The target was inositol monophosphatase from Sphingomonadaceae, possibly a single domain of the protein.

Target sequence: MSKIHLVFGGRVKDPRGLDFEDLGQIDVVGFFADYKAAEKAWRGAAQRTVDDAEMKYVVVHLHKLLEPELG

Starting nanobody, numbered sequentially along the chain: QVQLQESGGGLVQAGGSLRLTCALSERALYNYSLGWFRQPPGKEREFVASLYVKKGRTHYTDSVKGRFTISRDNAENTLYLQMNSLKTEDTAVYYCAALEITYRGGLTLTMYWGQGTQVTVSS

The two are predicted to dock like this:
Amino acid sequence: MSKIHLVFGGRVKDPRGLDFEDLGQIDVVGFFADYKAAEKAWRGAAQRTVDDAEMKYVVVHLHKLLEPELG
Amino acid sequence: QVQLQESGGGLVQAGGSLRLTCALSERALYNYSLGWFRQPPGKEREFVASLYVKKGRTHYTDSVKGRFTISRDNAENTLYLQMNSLKTEDTAVYYCAALEITYRGGLTLTMYWGQGTQVTVSS
């Protein structure tokens, strides 16, 4: 699969983890073929929520998750 | 388990239009991100368009922006891709996809795929 990056975020129960408080509050920022575009989108989302320590955004290498496991 | 089935592919001349349809076996949950991918001849599968059901937010790859429109019909549990001003480089097998984001003691991402429908654009 060609490279595709997913940027999403939400409020986490513990700011050191990825235990999202409410799945209905997930914010899908977008899908990006270029990692630099994804990183820029991620930074923009993080900046908008910088004063809320429980809001966390991540970049996922979605193309890697969709590849077959080597077994 | 969500099942997806595409239809509406075919042969069309450059400059023409096609509308692809994706039937989902279950109502699309508001946490789903729905999308279209395509696989051109001899190339890897690539992203085309997405729709985040909860917020209605759409995203398009640059090469189709302004020509393709992703949409859905809540009542019919159906995803569409309207393809206008088709070019020969749009020739590909088109796949409908659904991405589910869930929590189960950690983050879980699950992708469901349709079987694909062939779109061929002739000059």

All structures and effects described here were computed from models of the binding interface, and none was measured.

The first mutant, Y30→R + T102→D + G105→V, was a poorer predicted binder than the starting nanobody, which remained the baseline (the best design so far). In CDR1, Y30 had rested on target G24. In CDR3, T102 had only grazed target L23, and G105 had no consistent partner. The mutant could not be placed reliably on the target, so the loss could not be traced to one substitution.

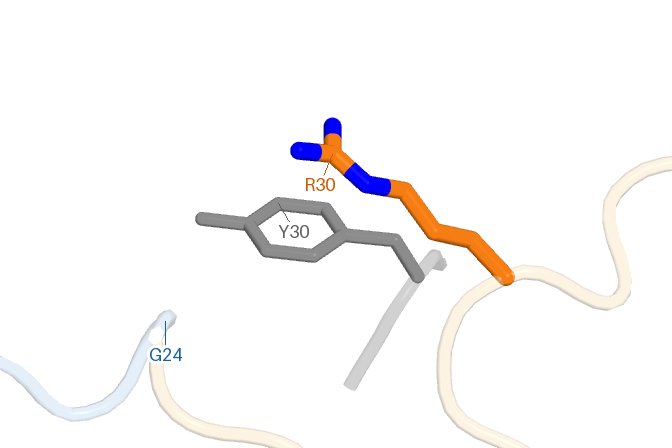
Y30→R beside target G24, with the old side chain in gray, the new one in orange and target residues in blue. The close-ups each come from a single predicted structure, whose polar contacts are dashed; the discussion ignores those that don't recur across predictions.

T108→V left the modelled interaction essentially unchanged and was not kept. Neither side chain at this CDR3 position made lasting contact with the target, which probably explains why exchanging a hydroxyl for a methyl group mattered so little.

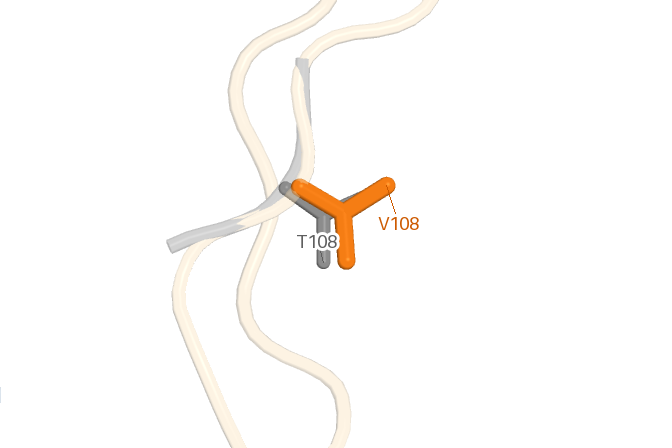
T108→V, with no target residue near enough to be drawn.

With S50→Q + L99→P + Y103→L, the modelled interaction became weaker, and the baseline stood. S50 in CDR2 and L99 in CDR3 had both lain against target F31, and Y103 in CDR3 against target L23. A longer polar side chain or a backbone-restricting proline may have disturbed the fit around F31, but no dependable pose emerged to test this.

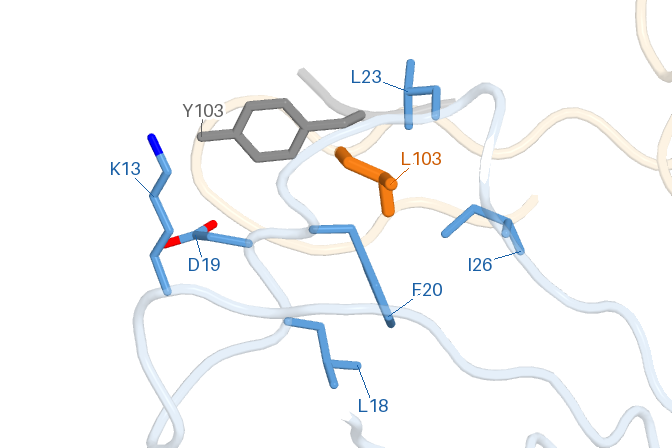
Y103→L with target K13, L18, D19, F20, L23 and I26.

K54→Y + I101→L + T102→P gave a better predicted binder and became the baseline. In CDR2, Y54 gave up the lysine's hydrogen bond to the target G24 backbone but covered both L23 and G24. L101 met target F8, as isoleucine had. Where threonine had hardly reached the target, P102 nestled against its F8, L18 and F20.

The pose also shifted. Binder Y52 moved its hydrogen bond from the backbone of target I26 to that of L23, K55 gained one to G24, F37 replaced F47 against target I4, and S33 drew away from target F31. Broader nonpolar packing plausibly helped, although the substitutions could not be credited separately.

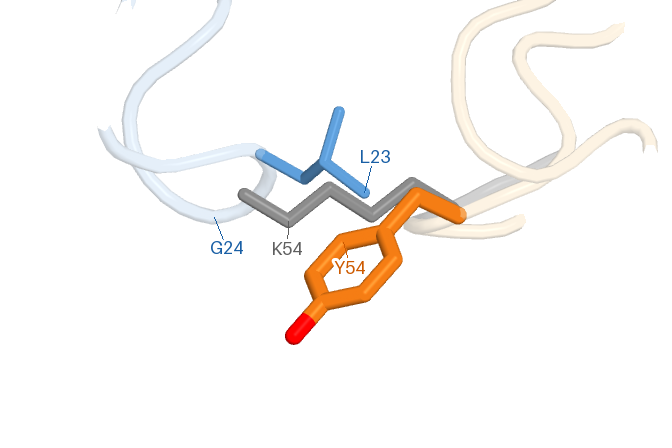
K54→Y with target L23 and G24, the old binder superimposed on the new pose.

The combination S33→L + Y54→K + P102→T weakened the modelled interaction and was discarded. In CDR1, L33 packed against target L6, V28 and F31, reaching further than serine. However, K54 recovered its hydrogen bond to target G24 while leaving L23, and T102 lacked the proline's contacts with target F8, L18 and F20. The pose moved again, and binder K55 and H59 lost hydrogen bonds to the target backbone. The result suggested that Y54, P102 or both were worth keeping.

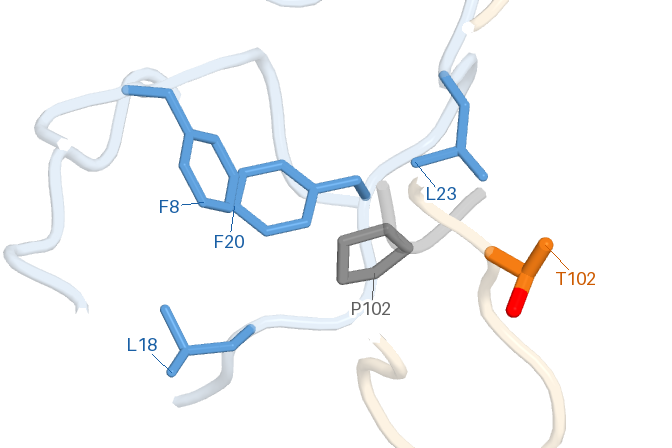
P102→T with target F8, L18, F20 and L23.

K55→Y + P102→M + G105→Y produced a far poorer predicted binder with no reliable pose, and the baseline was retained. K55 in CDR2 had hydrogen-bonded to the target G24 backbone, P102 had occupied the nonpolar patch around target F20, and the backbone of G105 had bonded to target D19. Bulkier residues may have crowded these sites, and replacing proline and glycine could also have reshaped CDR3.

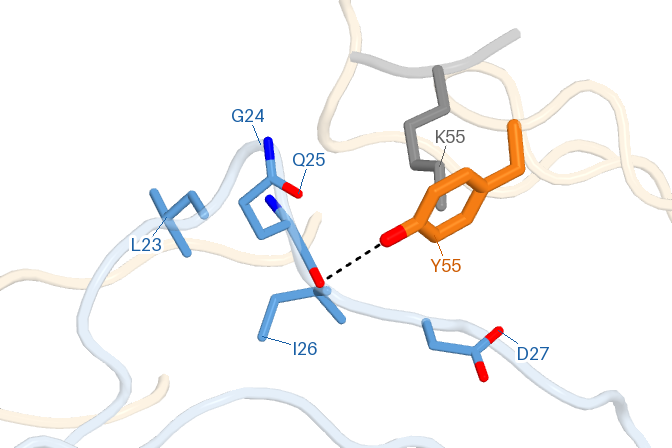
K55→Y with target L23, G24, Q25, I26 and D27.

The CDR2 mutant S50→L + Y54→V + R57→H had a much weaker modelled interaction and was dropped. It enlarged the small residue against target F31, removed the ring over target L23 and G24, and replaced the arginine that formed a salt bridge with target D27. Without a trustworthy pose, the share of each substitution remained unknown.

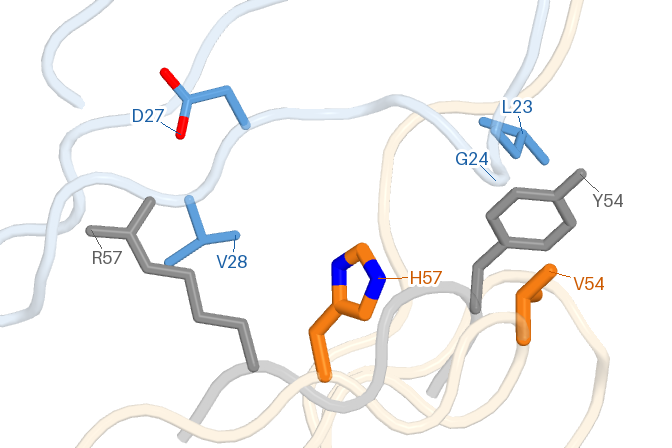
Y54→V and R57→H with target L23, G24, D27 and V28.

Y103→F made no appreciable difference to predicted binding, so tyrosine stayed. Both rings lay along target E21, D22 and L23, suggesting that the hydroxyl added little.

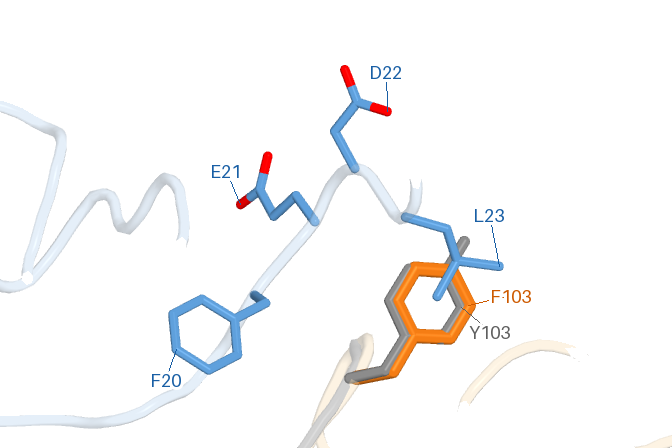
Y103→F with target F20, E21, D22 and L23.

After R57→N, the modelled interaction was about as strong as before, and the baseline did not change. Asparagine only brushed target V28 and the salt bridge to target D27 disappeared, as did the hydrogen bond from binder K55 to target G24. The charge pair therefore seemed dispensable, perhaps because competing water leaves surface salt bridges with little net benefit.

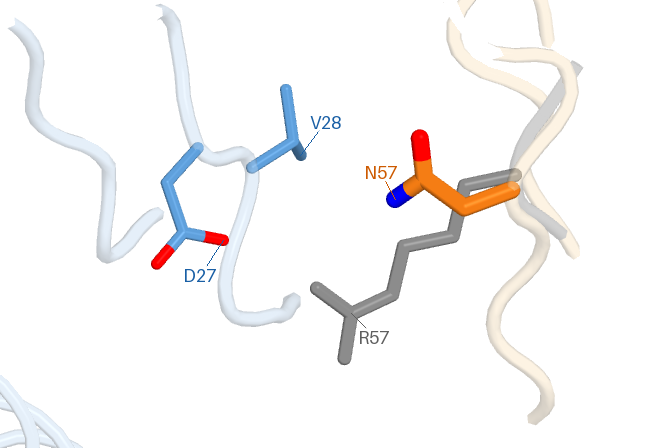
R57→N with target D27 and V28.

On its own, S33→L strengthened the modelled interaction and was carried forward. Serine had scarcely reached target V28 and F31, whereas leucine packed against both and against L6, probably filling a gap over this hydrophobic strand surface. Binder N31 also gained contact with target L23, and L101 with target I26. The gain came despite loss of the R57 salt bridge and of the contacts of binder H59 with target V29 and binder P102 with target F8. In the earlier triple mutant, the accompanying reversions had apparently masked this benefit.

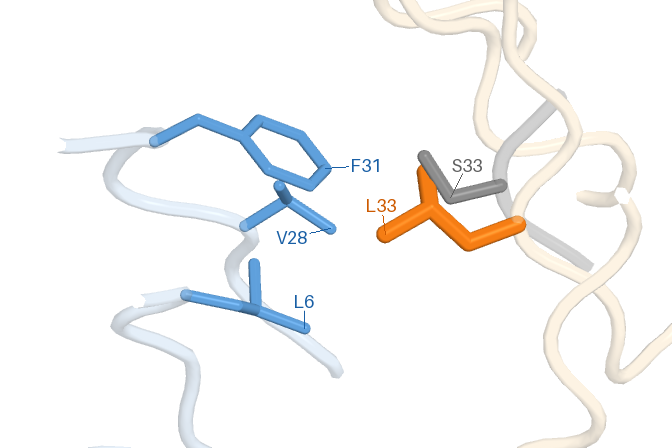
S33→L with target L6, V28 and F31.

Repeated on the new baseline, Y103→F was again neutral for predicted binding and was not adopted. Phenylalanine kept the contact with target L23 but lost the one with E21, which implied that the latter contributed little.

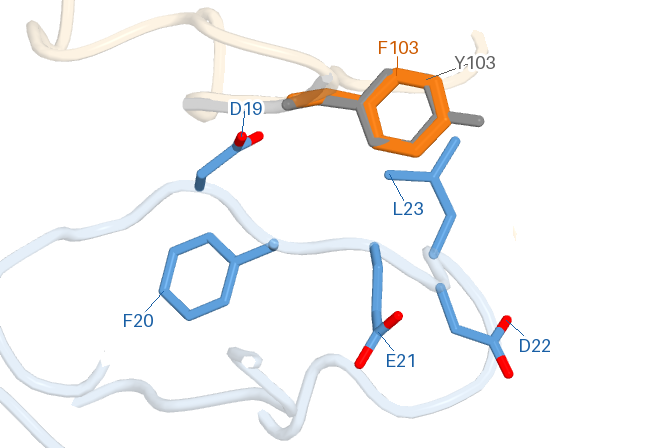
Y103→F with target D19, F20, E21, D22 and L23.

Y54→I yielded a poorer predicted binder, and tyrosine was retained. Isoleucine still touched target L23 but no longer covered G24. Because glycine leaves the backbone exposed, a flat ring may lie across this helical segment better than a branched side chain can. The result was consistent with the earlier losses in mutants carrying lysine or valine here.

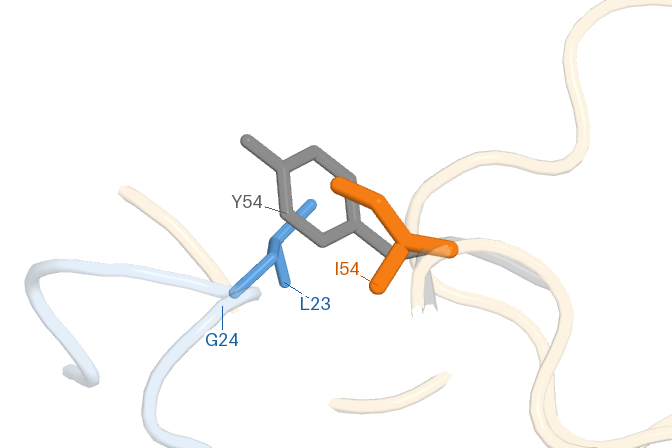
Y54→I with target L23 and G24.

The modelled interaction held steady with Y30→F + L107→Y + T110→A, and none of these substitutions was kept. F30 sat more closely against target L23, and Y107 in CDR3 reached target G17 and D19, where leucine had no stable contact. Position 110, also in CDR3, stayed clear of the target. The new contacts may have been too peripheral to matter, or were offset by loss of the hydrogen bond from binder H59 to the target V29 backbone.

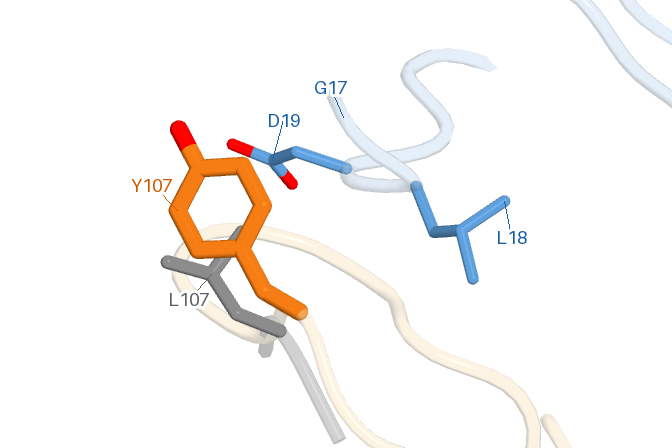
L107→Y with target G17, L18 and D19.

L33→I + L99→I + L109→F was neither a better nor a poorer predicted binder, leaving the baseline in place. I33 preserved the packing on target L6, V28 and F31, and F109 in CDR3 preserved that on target F8 and V60. I99 engaged target F31 and L62 more fully than leucine had. Elsewhere, binder H59 gained contact with target V29 while L101 lost target I26. This surface appeared to accept several hydrophobic shapes.

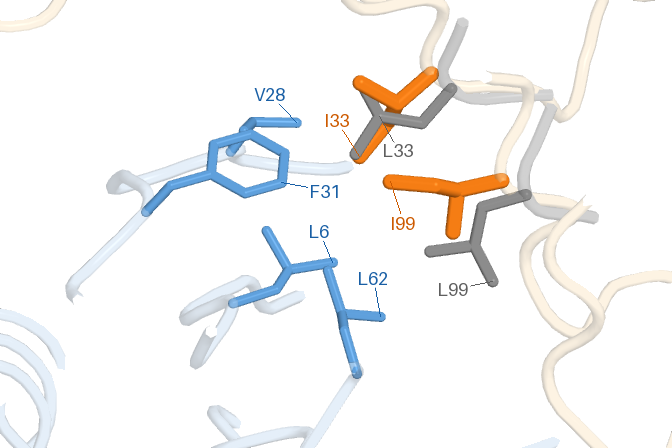
L33→I and L99→I with target L6, V28, F31 and L62.

H59→I, in CDR2, had little effect on the modelled interaction and was not carried forward. Histidine had hydrogen-bonded to the backbone of target V28 and V29. Isoleucine could not, but it stayed against V28 and added F31, while binder R57 picked up a bond to the V28 backbone. These changes may have roughly cancelled.

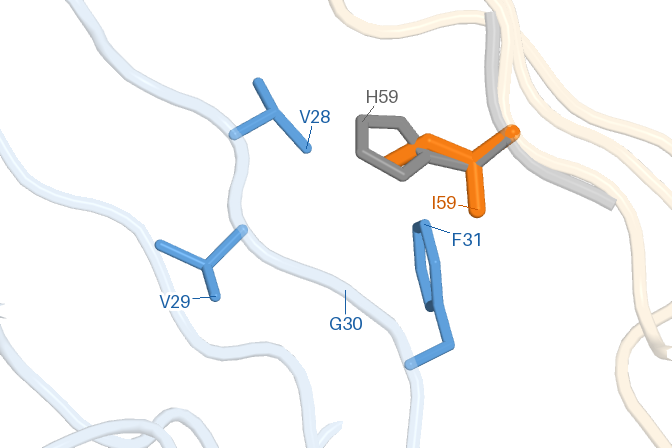
H59→I with target V28, V29, G30 and F31.

Restoring the original residue with L101→I made the modelled interaction stronger, and this mutant became the baseline. Leucine had touched target F8 and I26, whereas isoleucine touched F20 and I26. Binder H59 lost its hydrogen bond to target V29. Branching nearer the backbone may have suited the space beside F20 in this pose, although the contacts alone did not clearly explain the gain.

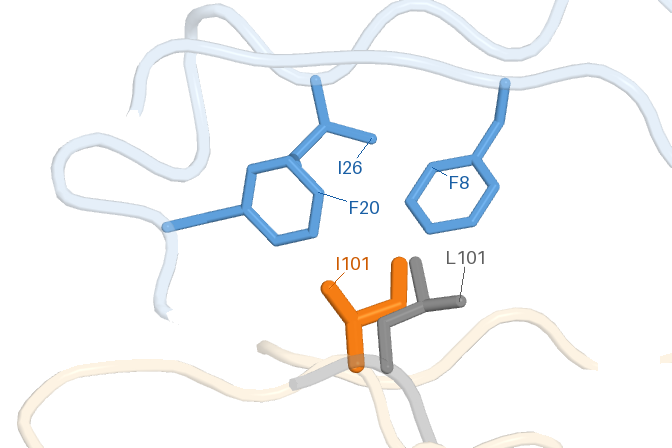
L101→I with target F8, F20 and I26.

Y52→F + L99→Y + T110→E resulted in a poorer predicted binder and was set aside. Y99 spread over target L6, F8, V60, L62 and L65, where leucine had met only L62, and E110 found no steady partner. F52 in CDR2 stayed against target I26 but lacked the hydroxyl that had bonded to the target L23 backbone. Binder Y30, K55 and I101 lost packing on target L23, G24 and F20, respectively, although I101 gained F8 and R104 formed a backbone hydrogen bond with F20. The missing hydroxyl, the bulk of Y99 or the added charge could each have outweighed the extra packing.

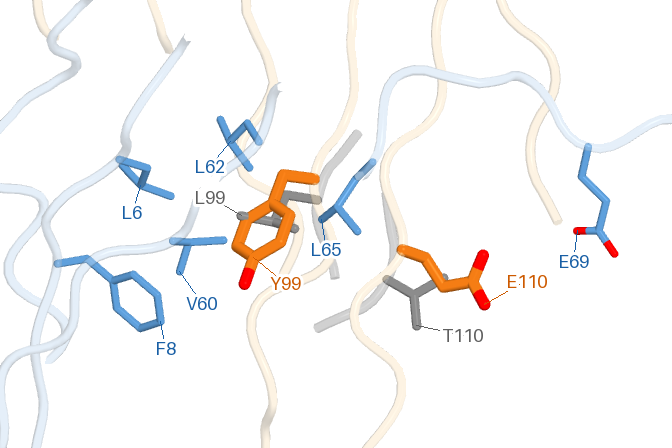
L99→Y and T110→E with target L6, F8, V60, L62, L65 and E69.

L33→D made the modelled interaction far weaker, left no credible pose and was not kept. Leucine had been seated among target L6, V28 and F31, none of whose side chains can compensate a buried charge. The cost of stripping water from aspartate there was the likely cause, given that uncharged serine had been tolerated and leucine had done better.

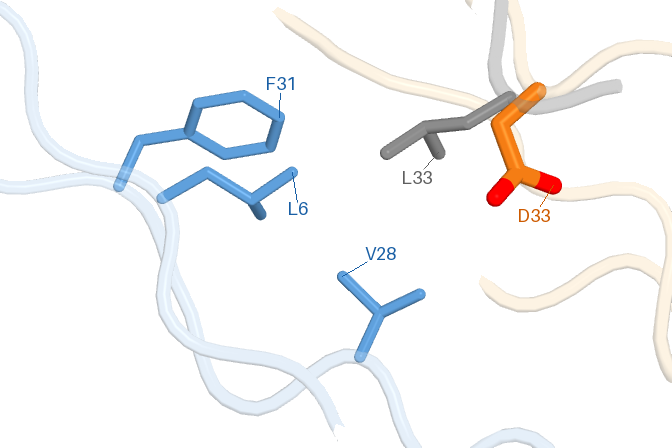
L33→D with target L6, V28 and F31, the mutant superimposed on the earlier design's pose.

The best design overall carried S33→L + K54→Y + T102→P, with position 101 back at isoleucine. It was a far better predicted binder than the starting nanobody, although confidence in its modelled interface was only moderate.

Final sequence: QVQLQESGGGLVQAGGSLRLTCALSERALYNYLLGWFRQPPGKEREFVASLYVYKGRTHYTDSVKGRFTISRDNAENTLYLQMNSLKTEDTAVYYCAALEIPYRGGLTLTMYWGQGTQVTVSS

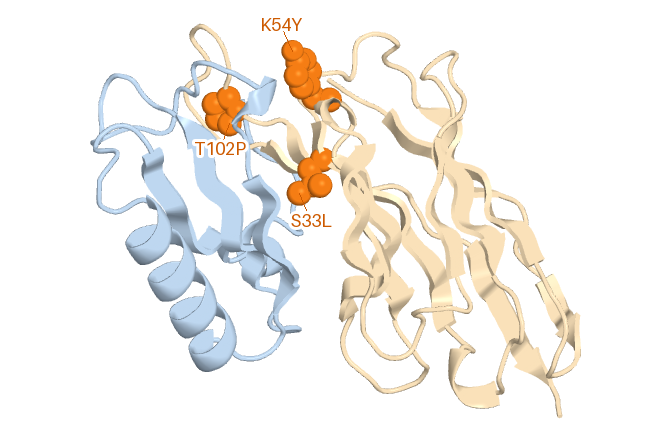
The final complex, with the target in pale blue, the binder in pale orange and side chains that differ from the start as orange spheres.

Overall, the predictions favored close nonpolar packing edged by hydrogen bonds to the target backbone. The clearest preferences, each isolated by a single substitution, were for leucine at binder position 33 against target L6, V28 and F31, tyrosine at 54 across target L23 and G24, and isoleucine at 101 against target F20 and I26. Isoleucine also seemed acceptable at 33. Proline at 102, against target L18 and F20, and the hydrogen bond from binder Y52 to target L23 appeared useful, but were tested only in combinations. Binder framework residues F37 and F47 added packing on target F31, and L99 and L109 covered target L62, F8 and V60.

Binder positions 57, 59, 103 and 108 tolerated the replacements tried, and the salt bridge to target D27 was not needed in the models. The predictions argued most strongly against a negative charge at binder position 33, and also against losing the ring at 54. Combinations that enlarged S50 or G105 fared poorly as well, and extra contacts alone did not ensure a better predicted binder.